Mutating a minibinder against ClpS

The target is the ATP-dependent Clp protease adapter protein ClpS: MNGSSNSGSPGGGQTGDDDGTGFDLATETRIKTKKPSLYRVLLLNDDYTPMEFVVFILERFFNRSREQATRIMLHVHQKGVGLCGVYTYEVAETKVAQVLDLARRHEHPLQCVMEKED

The starting binder is: NKRRRIRRIIRRIRRRLKSIKEEIENADPKELEELKKVLKKTIKELMELIKLGPTKEEIKEVEDIFDKLIEAKEEAEKELQ

The two are predicted to dock like this:
């Protein structure tokens, strides 16, 4: 058993032999940071939801300035889909639910979905 | 005619953007502050135009102009720092 007294090396035993307890590193040791999976929250375009409602949603639930929200809204209108933000699973799920709830209260067909980001 | 009005507003804003971008090049800080105010006002005008119901092709043009207005405003803000 080989180790130093202060570095956490195993100490030697009296009757013990050199019971060295080593640790072994895998051939390719990559430090995997444990990160939560992230999810993209997306708005889909439709012909009935007012553009101002989409801007309001983005300001209220996604912390966008009016200018940023307008930029995203225009993108949704032009491309059919736009990114509202990226969040952990539970936060993304909450955001989708909030958007859908408010849209339905206002009788808008706005679709909001989430998808895993890689 | 609503469509003619939308096109006229788009054309006016595009010309103003071009003029502002030329003016930023040599603007002193006081002129930059004024240009920033004009850019903020112009962005607001473009957002109001959206309420008039532009066509899909007009929205493509509006998005392009909007991006350039934002970029110019950010450039002016950066130069003031």

All structures and effects on binding described here are computed by a structure prediction model, not measured in a laboratory.

The first step is F66D+I70V. Binder F66 lies against target E67, T70, R71 and L74, and binder I70 touches target E67. The variant is a far poorer predicted binder, with no reliable placement on ClpS. Burying a charge where a hydrophobic ring sat is a likely cause, though the smaller valine may contribute.

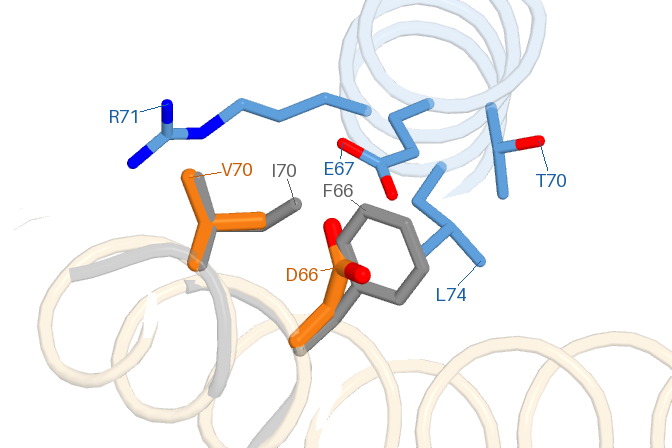
F66D+I70V overlaid on the parent pose near target E67, T70, R71 and L74, with old side chains gray, new ones orange and target residues blue. These views use one predicted model apiece and draw its polar contacts as dashes; the discussion ignores those that don't recur across predictions.

Again from the starting sequence, D67N+K73Y changes two helix 3 residues that form salt bridges with target R71 and E67, respectively. This gives a far poorer predicted binder whose position is uncertain. Both replacements are neutral, which suggests that charge pairing helps locate the helix.

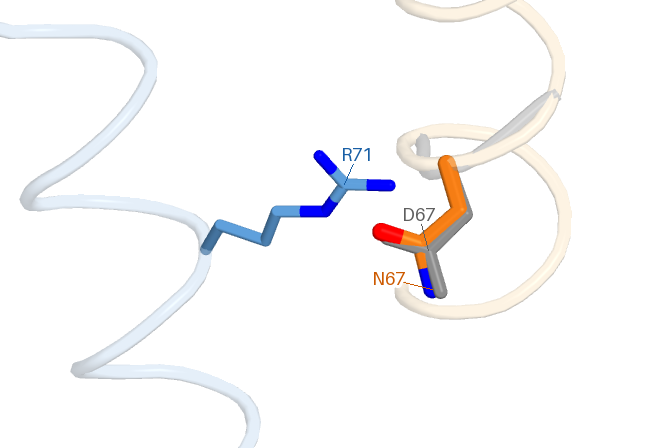
D67N overlaid on the parent pose beside target R71.

I43K+F66Y+D67N alters helix 2 where it touches target E67, along with the binder's F66 ring and its bridge to target R71. The result is a far poorer predicted binder that cannot be docked with confidence. Two hydrophobic side chains become more polar and a charge disappears, so the blame cannot be assigned.

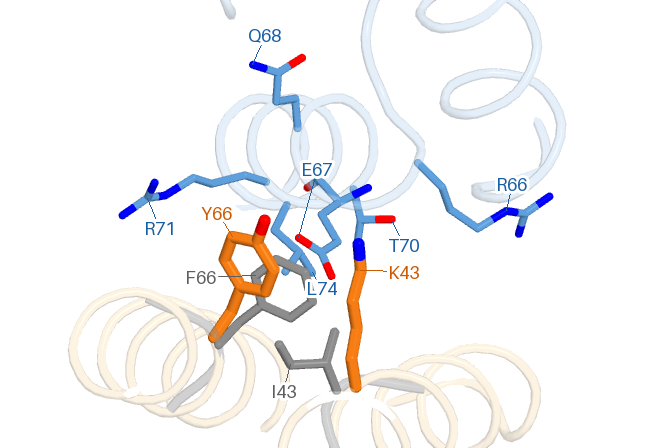
F66Y and I43K overlaid on the parent pose near target R66, E67, T70, R71 and L74.

I59M+V62A sits early in helix 3, where I59 contacts target M51, L74 and H77, and V62 meets target L74. It makes a far poorer predicted binder, without a dependable pose. A flexible methionine and a small alanine may fit this largely hydrophobic patch less snugly.

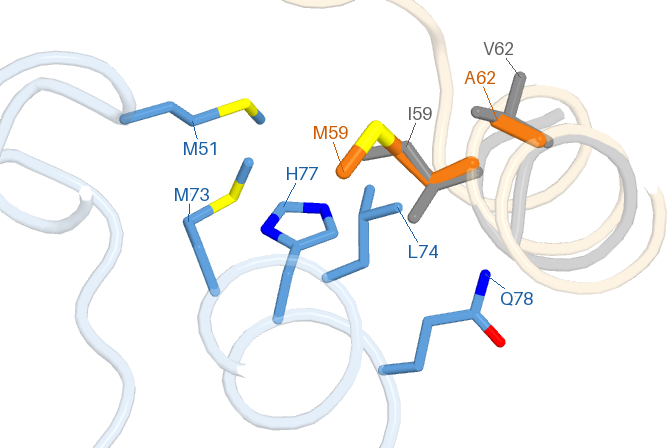
I59M+V62A with target M51, M73, L74, H77 and Q78.

I59L+K73R revisits that isoleucine and changes the lysine paired with target E67. The variant is a better predicted binder and becomes the parent sequence, the one further mutations build on. Binder L59 rests on target M51 alone and R73 keeps the bridge, while binder K60 and V62 lose their packing and K51 nears the like-charged target R66. Both swaps preserve side-chain character, but the contacts do not explain the gain.

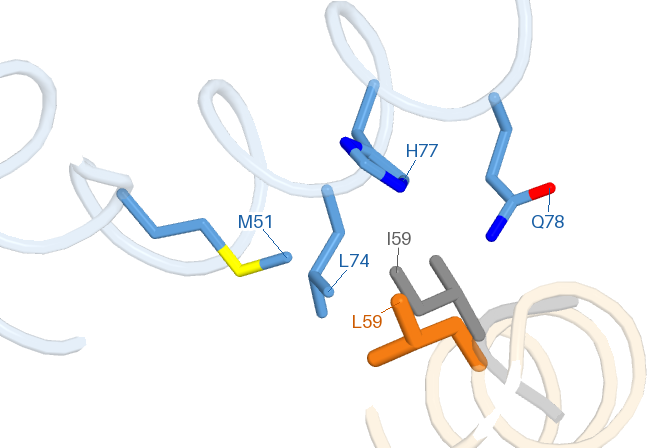
I59L with target M51, L74, H77 and Q78.

D67G removes the side chain that bridges to target R71. On its own it yields a poorer predicted binder and is set aside. Glycine only grazes the arginine, and in this background the lost charge pair, or a more flexible helix, probably goes uncompensated.

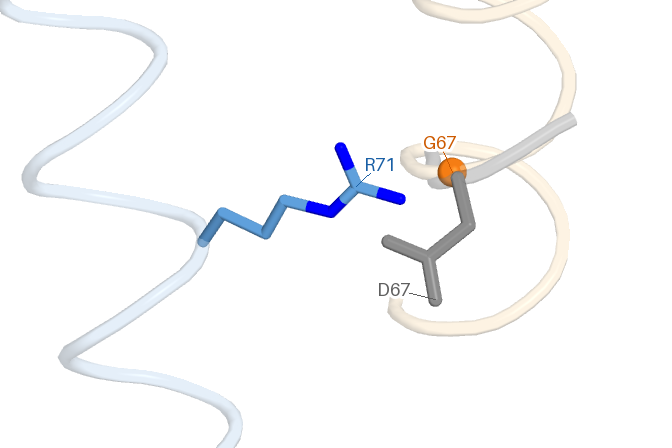
D67G beside target R71.

I50A shortens a helix 2 residue resting on target L74. This variant is a far poorer predicted binder, and no convincing complex emerges. Hydrophobic bulk seems necessary here, either to fill the interface or to support the binder's own helices.

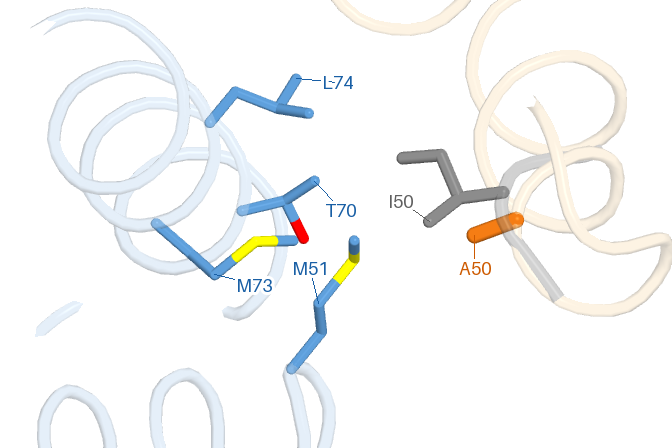
I50A overlaid on the parent pose near target M51, T70, M73 and L74.

I43D+R73A changes two neighbors of target E67, one packed against it and one salt-bridged to it. Together they make a far poorer predicted binder with no settled placement. Putting an acid beside that glutamate while removing its positive partner plausibly turns attraction into repulsion.

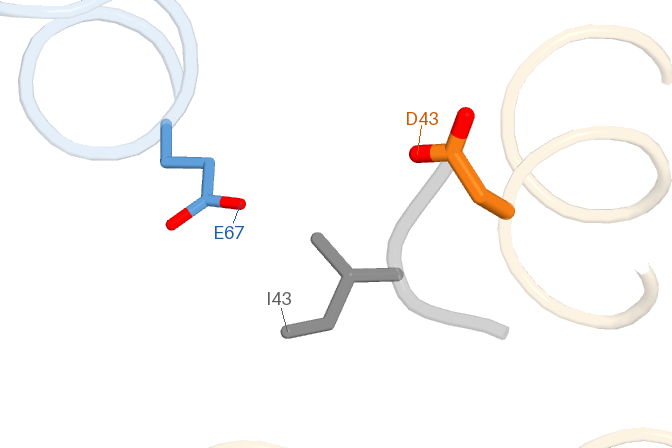
I43D overlaid on the parent pose beside target E67.

I43R+V62Y replaces the same isoleucine and a valine that now only brushes target L74. The outcome is a far poorer predicted binder, again lacking a trustworthy pose. Arginine might seem to suit target E67, but position 43 may need its hydrophobicity, or the tyrosine may not fit.

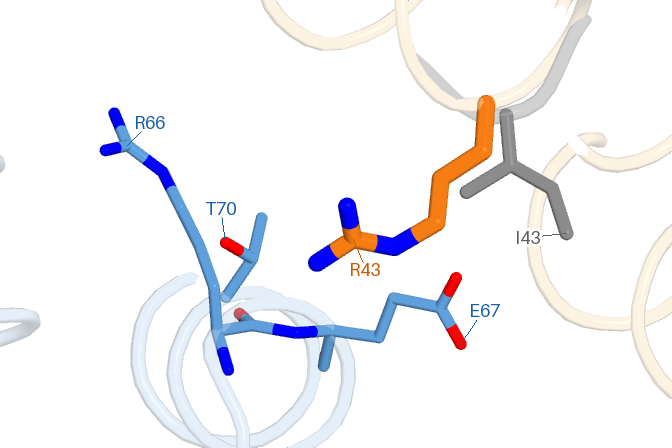
I43R overlaid on the parent pose near target R66, E67 and T70.

F66L replaces the ring, which in the parent sequence covers target E67, T70 and R71. The variant is a better predicted binder and is carried forward. Leucine keeps the contacts with target T70 and R71 and gives up E67. An aromatic ring is evidently unnecessary, and a smaller hydrophobic group may sit more comfortably against the target helix.

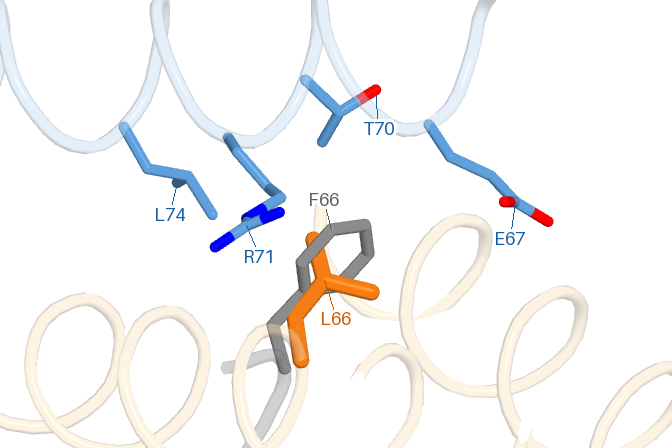
F66L with target E67, T70, R71 and L74.

I50L+D67G+R73K changes the isoleucine near target L74 and the residues bridging to target R71 and E67. The combination is a better predicted binder and becomes the parent sequence. Binder L50 and G67 make only glancing contact, and K73 keeps its bridge. Binder I70 shifts from target R71 to E67, and binder L59 loses a contact with target H77. Binder E63 now pairs with target R71, which may be why D67G is tolerated here despite hurting alone.

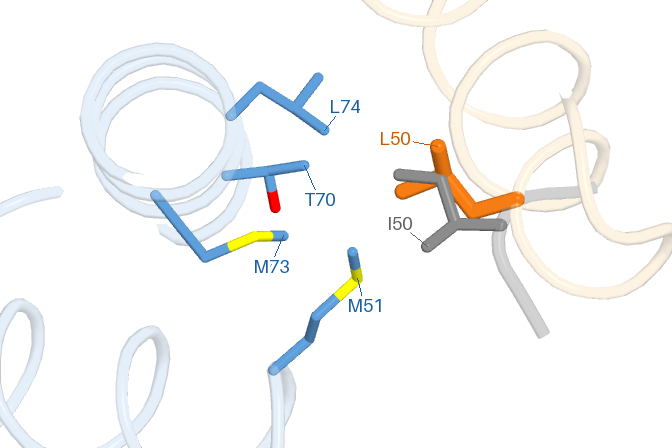
I50L with target M51, T70, M73 and L74.

I20L+E71D involves residues in helices 1 and 3, neither in steady contact with ClpS. It produces a better predicted binder, so both mutations stay. Binder D71 takes over the bridge to target R71 from binder E63, and binder I70 again packs against that arginine. The shorter acid may be better placed, although L20, still off the interface, could help the fold.

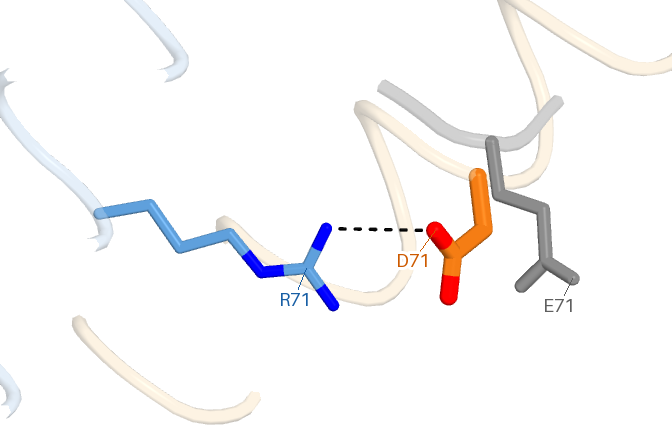
E71D beside target R71.

In K60R+I70R, the lysine only skims target Q78, while the isoleucine lies against target E67, Q68 and R71. This is a far poorer predicted binder, with no reliable docking. I70R is the likelier culprit, since it trades hydrophobic packing for a positive charge beside target R71, but it is not tested alone.

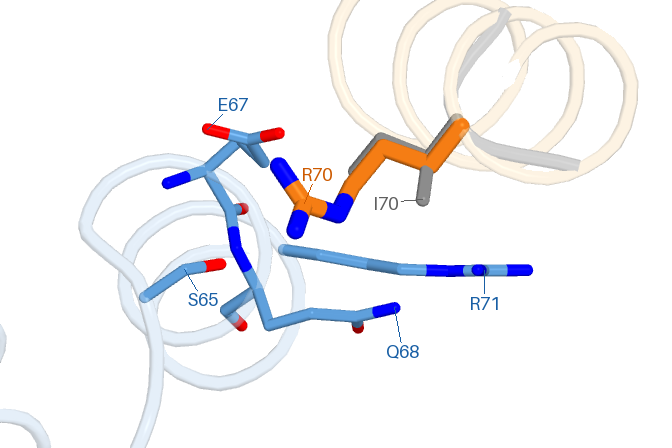
I70R overlaid on the parent pose near target S65, E67, Q68 and R71.

K56M+E74Q changes two hydrogen-bonding residues: K56 reaches the backbone of target H77, and E74 reaches target Q68. The variant is a poorer predicted binder. Binder M56 packs against the histidine instead, and Q74 hardly meets the glutamine. New backbone hydrogen bonds from binder L59 and K60 to target Q78 apparently fail to make up for those lost.

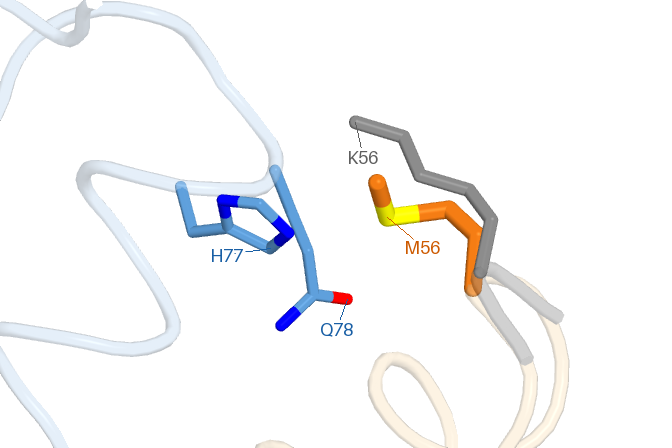
K56M with target H77 and Q78.

K44E+K60G replaces a helix 2 lysine with no steady target contact and the lysine skimming target Q78. The pair gives a better predicted binder and a new parent sequence. Neither position gains a contact, but binder K56 adds a backbone hydrogen bond to target Q78. A small backbone adjustment may help, as may less positive charge near the target's arginines.

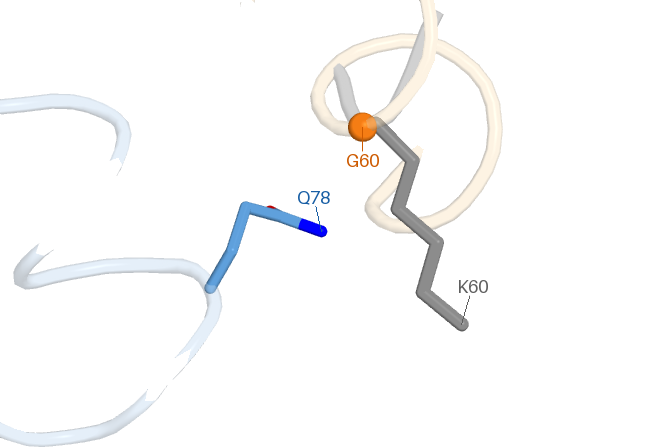
K60G beside target Q78.

I43Y+K56Y changes an isoleucine now only just reaching target E67 and the lysine bonded to target H77 and Q78. It is a poorer predicted binder. Binder Y43 packs against target R66, E67 and T70 and hydrogen-bonds to the threonine, while Y56 engages target Q78 but loses H77. Meanwhile binder M47 comes off target R66 and E67, and binder E63 off target L74, so the rings may displace better contacts than they add.

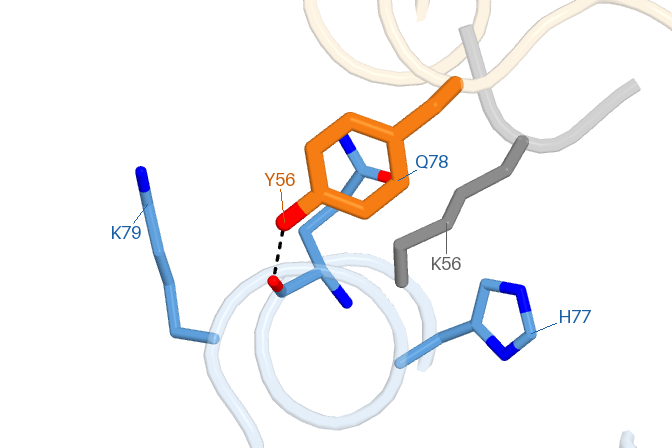
K56Y with target H77, Q78 and K79.

M47E+G60K+G67D replaces the helix 2 methionine lying across target R66, E67 and T70, and reverts two glycines that graze target Q78 and R71. What results is a far poorer predicted binder. Binder K60 packs against target Q78 and D67 regains its bridge, but E47 scarcely touches ClpS and K56 loses its bond to target H77. Losing the methionine's packing probably outweighs the restored contacts.

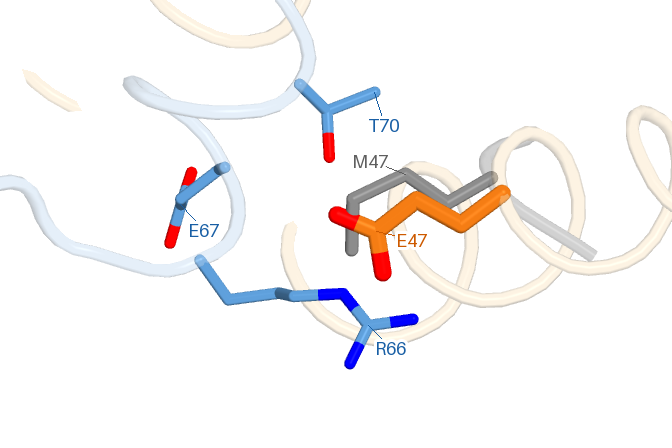
M47E with target R66, E67 and T70.

M47A trims that same methionine with nothing else changed. The variant is a poorer predicted binder, and the parent sequence stands. Alanine makes no steady contact, and although binder I43 settles against target E67, this patch appears to need a long nonpolar side chain at 47.

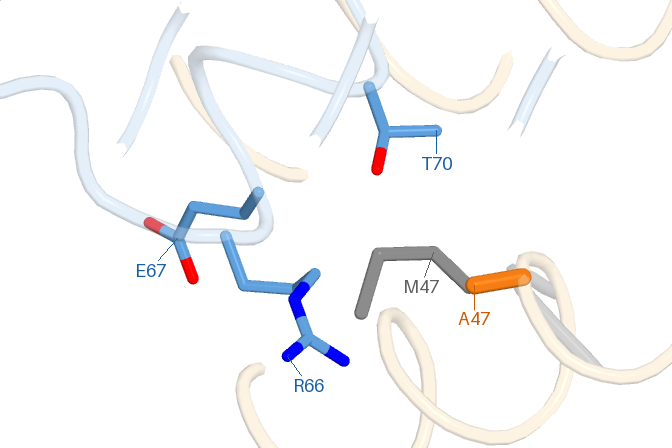
M47A with target R66, E67 and T70.

The best design overall carries I20L+K44E+I50L+I59L+K60G+F66L+D67G+E71D. It is a far better predicted binder than the start, with a confidently modelled interface, and its sequence is: NKRRRIRRIIRRIRRRLKSLKEEIENADPKELEELKKVLKKTIEELMELLKLGPTKEELGEVEDILGKLIDAKEEAEKELQ

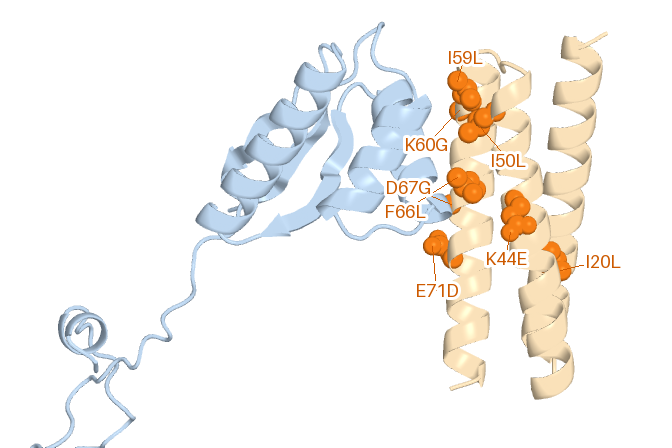
The final complex, with ClpS pale blue, the binder pale orange and side chains that differ from the start as orange spheres.

The predictions favor a hydrophobic, non-aromatic center on binder helices 2 and 3. Binder M47 lies across target R66, E67 and T70, L59 meets target M51, L66 covers target T70 and R71, and I70 rests on target E67 and R71. Binder position 50 appears to need the bulk of leucine or isoleucine even when it makes little contact.

Around that center, they favor matched polar partners: binder K73 (arginine also serves) for target E67, an acid such as D71 for target R71, E74 for target Q68, E63 for target H75 with packing on L74, and K56 for target H77 and Q78. The acid facing target R71 can move along helix 3, but every parent sequence has one.

They disfavor alanine at binder 47 or 50 and removing a salt bridge without a replacement. Every variant with a charge at binder 43, 47, 66 or 70, or with a new tyrosine, is also a poorer predicted binder, though those changes always come with other mutations.